# Redesigning a minibinder for an Amycolatopsis LTD domain-containing protein

The binder covered a patch of strands and adjoining loops on the LTD domain-containing protein from Amycolatopsis. This surface offered nonpolar side chains, exposed backbone groups and neighbouring charged residues.

Target sequence: MTVFSALLLLLALAGPPAEGAGRPLVKIHEVLGGRAGYLDLHNTGSGTAELGGWTVQSCDGHAVPTELATLPAGSALAPGAHFLVVGLDFGGTAAQQVVVPSITGTGETLLDRRRARVDSVAWDPASPCREKDAAVPCPGLAESRDAFSRDTDDNRADFGCVPPADSRQYRGSLP

Starting sequence of the 65-residue minibinder: MKKLYFKSKDGKNTIEVEIDEENNTYRIRFDGLPPTDYELSKKDGEKLLKKHVDFFGLKLVKEEE

This is the structural model for those sequences.
């Protein structure tokens, strides 16, 4: 019984009626830079998000954003669940993840299958990946939204600095 | 240039990897989706592939040079 088996059971439970009625709403919840870092994607909506083919771009000042990850097919993210993009040296485990060499840049942008921006954050005022005012830089800490991943489209208002998380904090420690 | 093809036992996940050892470049394509290019040392590239193989339960099914 692997994560993929549990995913099939979840799809059956959240199947035709719930998916047709619910709307996914995926937000960047938290980001820690580096090889031990992570990008935490949080579905705050009422429907399952099908993340396959979504992409993450890393932003670094005025530089052209680079592709960080393409999310695997079958990456179904249930309401309230978290999907992690993790660096090579990430010390935890997550129920749903993809591995990249490092969480790079001074900002990250999440794009859907049609390359539309779903959410974005930067802690560099020069970055085009910021929403309105850039988040306060968090040396040695993670950039994080609140438990509900509220998004006012202003990174400075939405993100603060928190201690880095491990995989236990992503399994629904906050409703 | 070396190309590796991985597939999970149930066939639901595939990874295609193109490795350019001269430029330390790994091009990784999940499930036929658009690929991502990474500049990685051989050690880090092997670590990245091992983590994906382990997480998705993959087996190497083809290798080309």
């Amino acid at each position: 019984m692997t994560v993929f088996s549990a995913l099939l059971l979840l799809l059956a439970l959240a199947g035709p009626p719930a998916e047709g009625a619910g709307r996914p709403l995926v937000k960047i919840h938290e980001v820690l830079g580096g090889r031990a870092g992570y990008l935490d994607l949080h579905n705050t909506g009422s429907g399952t998000a099908e993340l396959g083919g979504w992409t993450v771009q890393s932003c670094d000042g005025h530089a052209v954003p680079t592709e960080l990850a393409t999310l695997p097919a079958g990456s179904a993210l249930a309401p309230g669940a978290h999907f992690l993009v993790v660096g090579l040296d990430f010390g935890g485990t997550a129920a749903q993840q993809v591995v990249v060499p490092s969480i790079t840049g001074t900002g990250e942008t999440l794009l859907d299958r049609r390359r539309a921006r779903v959410d974005s954050v930067a802690w560099d005022p020069a970055s085009p990946c910021r929403e309105k005012d850039a988040a306060v830089p968090c040396p040695g800490l993670a950039e994080s939204r609140d438990a509900f991943s509220r998004d006012t489209d202003d990174n400075r208002a939405d993100f603060g600095c928190v201690p880095p998380a491990d995989s236990r904090q992503y399994r629904g420690s906050l409703p | 240039m070396k190309k590796l093809y991985f597939k999970s036992k149930d066939g639901k996940n595939t990874i295609e990897v193109e490795i350019d050892e001269e430029n330390n470049t790994y091009r990784i394509r999940f499930d036929g989706l658009p690929p991502t290019d990474y500049e990685l040392s051989k050690k880090d590239g092997e670590k990245l592939l091992k983590k994906h193989v382990d997480f998705f339960g993959l087996k190497l099914v083809k290798e080309e040079e």

The binder's third and fourth strands and their connecting loop lay against target residues Leu68 to Ala73, while its helix covered target Arg35, Leu88, Asp89 and the region around Val99. All structures and binding outcomes described here were computed, not measured. Each variant was made from the best design so far, initially the starting design.

1. Taken alone, the Tyr38→Gln variant was predicted to bind far less tightly than the starting design. On the binder's fourth strand, tyrosine had hydrogen-bonded to the backbone of target Leu68 and rested against target Val100 and Pro101. The variant could not be placed reliably on the target, suggesting that flexible glutamine was a poor substitute for a ring with a polar tip.

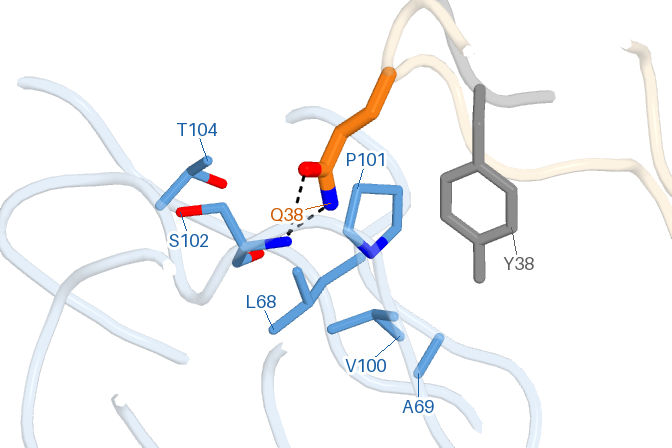
Tyr38→Gln is shown near target Leu68, Val100 and Pro101, with the old side chain gray, the new one orange and target residues blue. Here and below, any dashes link polar atoms that lie close in one sampled model; the description keeps to bonds found in a majority of the models.

2. Predicted binding by the His52→Glu variant trailed far behind that of the starting design. From the binder's helix, histidine had touched target Val99 and hydrogen-bonded to its backbone. With glutamate, no dependable binding arrangement emerged, perhaps because a negative charge was costly to bury against this uncharged strand.

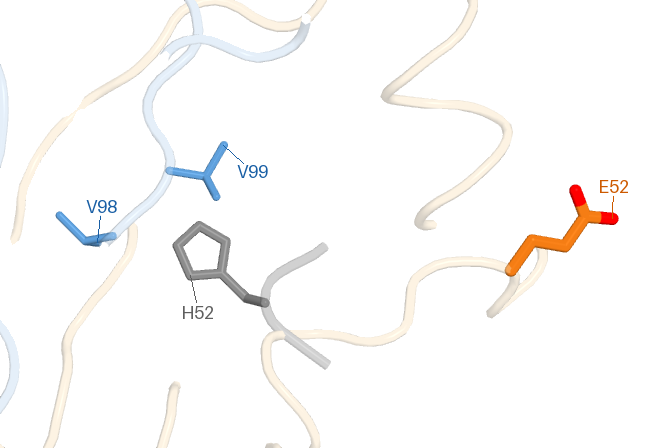
His52→Glu is shown beside target Val98 and Val99, with the variant laid onto the earlier design's pose.

3. Asn13→Arg was a predicted gain for binding and was carried forward. In this binder loop, asparagine had only grazed target Ala73, whereas arginine hydrogen-bonded to its backbone, probably owing to its longer reach. The gain came although binder Thr36 lost a hydrogen bond to target Thr70 and binder Phe56 eased away from target Pro72.

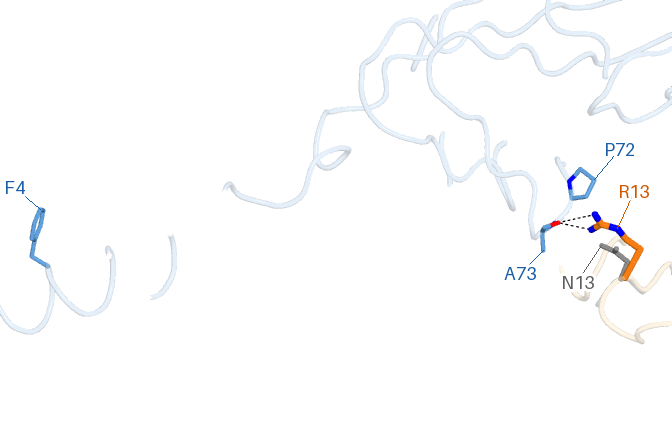
Asn13→Arg is shown with target Phe4, Pro72 and Ala73.

4. Ser8→Asp and Phe56→Tyr, when placed in the best design so far, favorably shifted modelled binding, and both were kept. Binder loop position 8 made no lasting target contact before or after. On the helix, phenylalanine had merely brushed target Pro72 and Gln97, while tyrosine hydrogen-bonded to the latter's backbone. The added hydroxyl offered a plausible explanation, but neither replacement was tested alone.

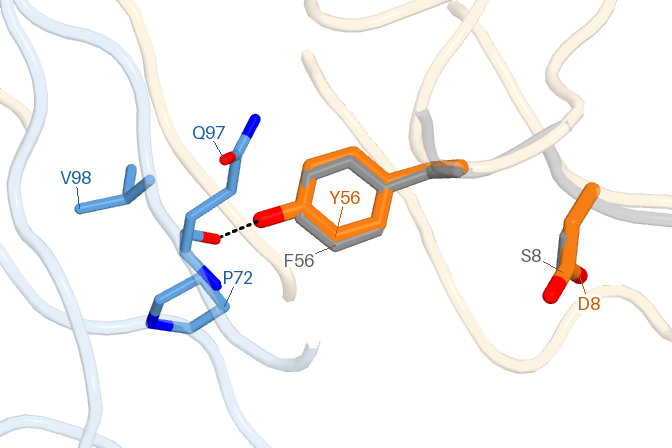
Phe56→Tyr and Ser8→Asp are shown with target Pro72, Gln97 and Val98.

5. In predicted binding, His52→Asn made the binder superior to the best design so far, and it was retained. By this stage, histidine still touched target Val99 but no longer hydrogen-bonded to its backbone. Asparagine did both, while binder Leu48 gained contact with target Pro101 and binder Tyr56 with target Pro72. A compact, neutral amide apparently suited a site where the longer, charged glutamate had not.

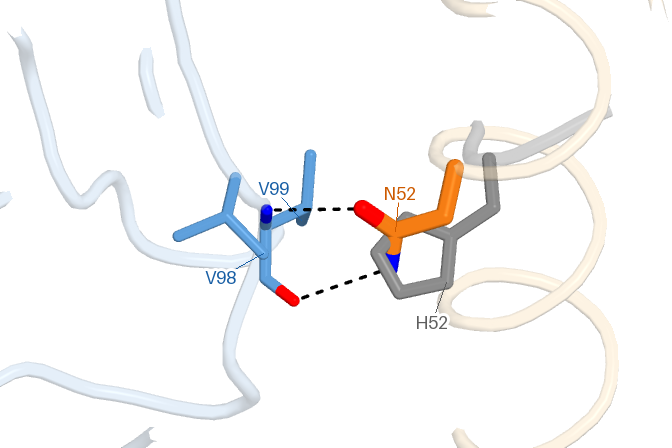
His52→Asn is shown beside target Val98 and Val99.

6. The variant combining Phe30→Leu and Lys51→Glu was expected to bind far less tightly than the best design so far. Phenylalanine, on the third strand, had lain against target Pro72 and Val98, and the helix lysine against target Leu88 and Val99. Both shorter replacements made only glancing contacts, and binder Pro34 lost its backbone hydrogen bond to target Thr70. New contacts elsewhere evidently did not compensate, though each replacement's share of the loss remained unknown.

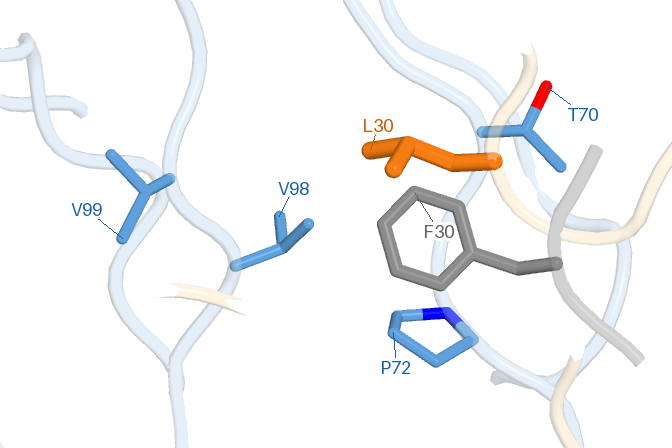
Phe30→Leu is shown with target Thr70, Pro72, Val98 and Val99.

7. Computed binding by the variant with Thr36→Ser and Tyr38→Phe fell far short of that of the best design so far. On the fourth strand, threonine and serine alike only skimmed the target around Ala69 and Thr70. Phenylalanine still met target Pro101 but lacked the hydrogen bond to the backbone of target Leu68. This suggested a role for the tyrosine hydroxyl, without excluding an effect of the serine.

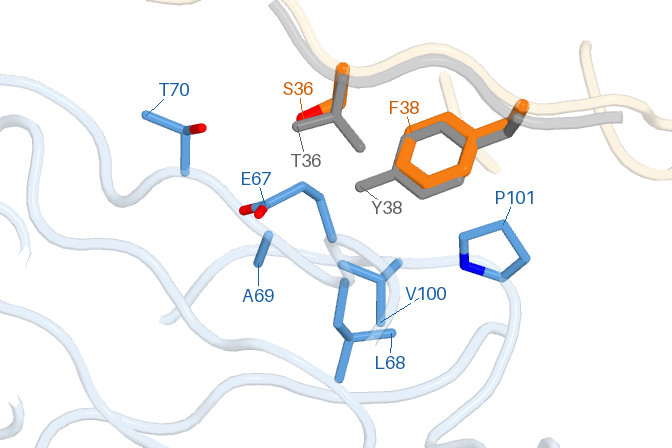
Tyr38→Phe and Thr36→Ser are shown with target Leu68, Ala69, Thr70 and Pro101.

8. Lys47→Ala with Lys51→Leu was a large predicted loss for binding. Both helix lysines had leaned on target Leu88. Binder Lys47 had also formed a salt bridge with target Asp89, despite the nearby positive charge of target Arg35, and binder Lys51 had touched target Val99. No trustworthy complex was obtained. Losing the salt bridge may have mattered, but the two replacements could not be judged separately.

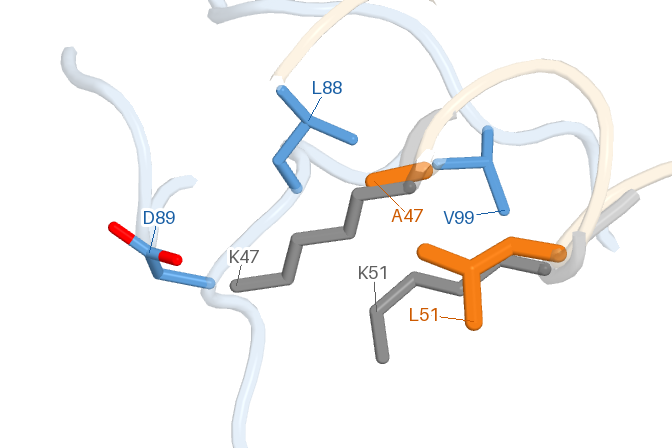
Lys51→Leu and Lys47→Ala are shown with target Leu88, Asp89 and Val99.

9. Asp44→Phe, when placed in the best design so far, shifted modelled binding sharply for the worse. The helix aspartate had formed a salt bridge with target Arg35 and touched target Leu88. Phenylalanine reached both residues but could not pair with the charge, which probably explained much of the loss. Binder Leu33 also lost contact with target Thr70, as did binder Tyr56 with target Pro72.

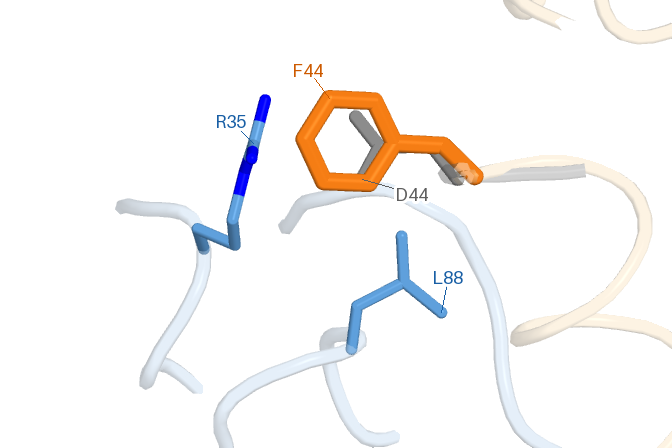
Asp44→Phe is shown beside target Arg35 and Leu88.

10. In predicted binding, Leu48→Phe made the binder far inferior to the best design so far. From the helix, leucine had nestled among target Leu88, Val99, Val100 and Pro101. Phenylalanine met only the valines, and binder Asn52 lost its hydrogen bond to target Val99. The bulkier, flat ring seemingly fitted this nonpolar patch poorly and disturbed its neighbours.

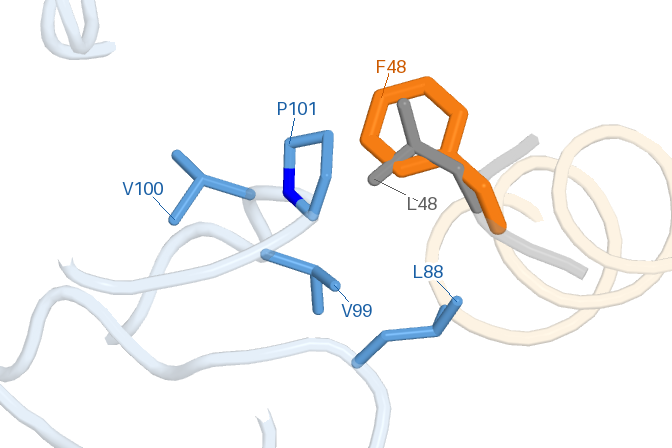
Leu48→Phe is shown with target Leu88, Val99, Val100 and Pro101.

11. Taken alone, the Pro34→Gln variant was predicted to bind about as tightly as the best design so far, and it was not adopted. Either residue in this binder loop hydrogen-bonded to target Thr70 through its own backbone, which probably explained why the side chain mattered little.

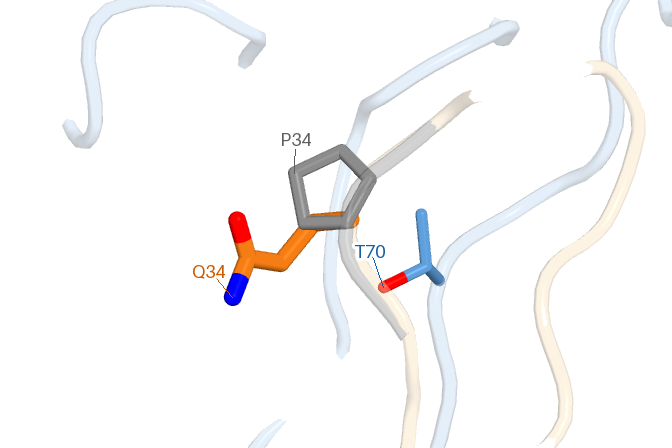
Pro34→Gln is shown beside target Thr70.

12. Computed binding by the Ile15→Met variant resembled that of the best design so far, and isoleucine stayed. Neither residue, on the binder's second strand, made persistent contact with the target, so this exchange of nonpolar side chains presumably left the interface undisturbed.

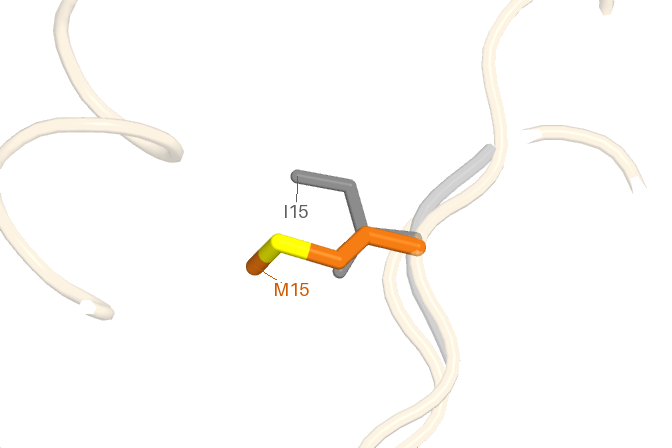
Ile15→Met is shown with no target residue close enough to be drawn.

13. Phe30→Ile with Leu33→Phe was a large loss for predicted binding. Isoleucine gave up the strand phenylalanine's contacts with target Pro72 and Val98. The loop leucine had spanned target Gly52, Gly53, Thr70, Pro72 and Ala73, but its replacement scarcely reached Gly53. Binder Asp31 also lost its hold on target Ala73, although binder Arg13 gained contacts nearby. Together, the replacements appeared to spoil a close fit, even though both were nonpolar.

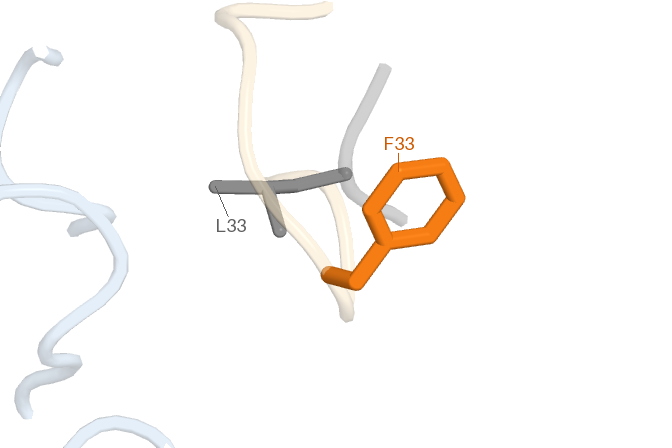
Leu33→Phe is shown with the old binder laid onto the new pose and no target residue close enough to be drawn.

14. Leu48→Asp, when placed in the best design so far, shifted expected binding very unfavorably. Whereas leucine had covered target Leu88 and Val99 to Pro101, the variant found no convincing position on the target. Aspartate was probably too short and too strongly hydrated for this patch. Together with the phenylalanine result, this implied a need for both nonpolar character and a suitable shape.

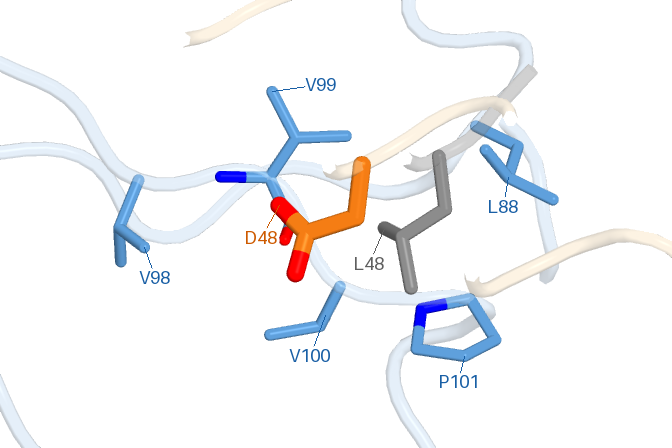
Leu48→Asp is shown near target Leu88 and Val98 to Pro101, with the variant laid onto the earlier design's pose.

15. In modelled binding, Arg13→Met with Lys51→His made the binder inferior to the best design so far. In the loop, methionine touched target Pro72 but lacked arginine's hydrogen bond to the backbone of target Ala73. On the helix, histidine kept contact with target Val99 but not Leu88. Either loss could have contributed.

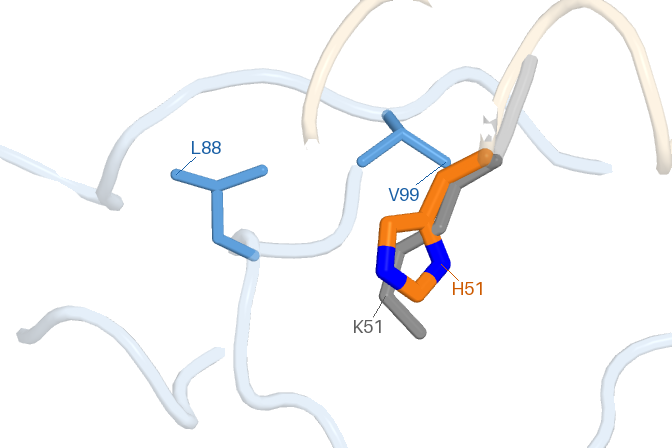
Lys51→His is shown beside target Leu88 and Val99.

16. Taken alone, the Phe55→Gln variant was predicted to bind far less tightly than the best design so far. The helix phenylalanine had rested on target Gln96 and Gln97, and its replacement met only the latter. Binder Phe30 parted from target Pro72 and Val98, and binder Asp31 lost its hydrogen bond to target Ala73, while binder Arg13 and Pro34 found new contacts. These scattered changes suggested that the ring had helped to seat the whole binder.

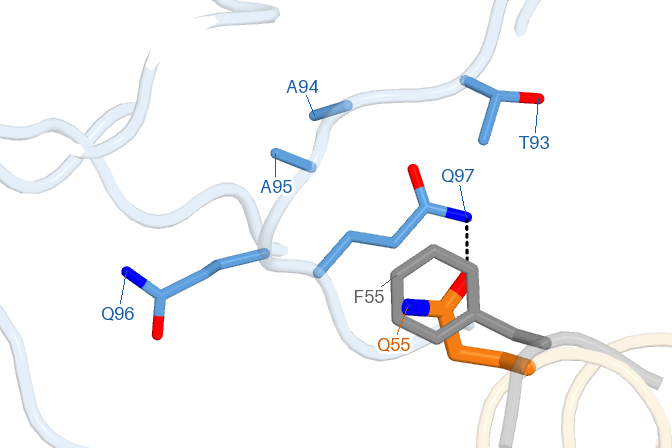
Phe55→Gln is shown with target Thr93 to Gln97.

The best design overall was variant 5, which carried Ser8→Asp, Asn13→Arg, His52→Asn and Phe56→Tyr. It was predicted to bind far better than the starting design, and its interface was modelled with confidence.

Final sequence: MKKLYFKDKDGKRTIEVEIDEENNTYRIRFDGLPPTDYELSKKDGEKLLKKNVDFYGLKLVKEEE

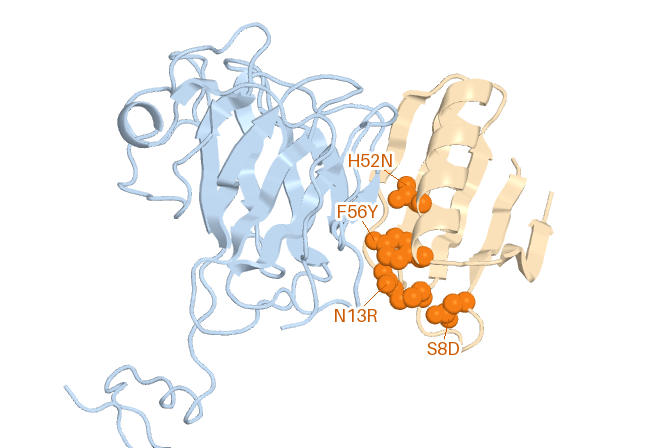
The whole final complex is shown with the target pale blue, the binder pale orange and the side chains that differ from the start as orange spheres.

For this target, the predictions favored closely fitted nonpolar side chains: binder Leu48 against target Leu88 and Val99 to Pro101, and binder Phe55 against target Gln96 and Gln97. Binder Phe30 and Leu33 appeared to serve similarly around target Pro72, although that evidence came from paired replacements.

They also favored side chains able to hydrogen-bond to exposed target backbone, with binder Arg13, Tyr38, Asn52 and Tyr56 reaching target Ala73, Leu68, Val99 and Gln97, respectively. The preferred helix set acidic Asp44 opposite target Arg35 and kept the long Lys47 and Lys51 over target Leu88, with Lys47 paired to target Asp89. Binder positions 15 and 34 tolerated the replacements tried. The predictions argued against negative charge at binder positions 48 and 52, phenylalanine at 44 and 48, and removal of the rings at 38 and 55.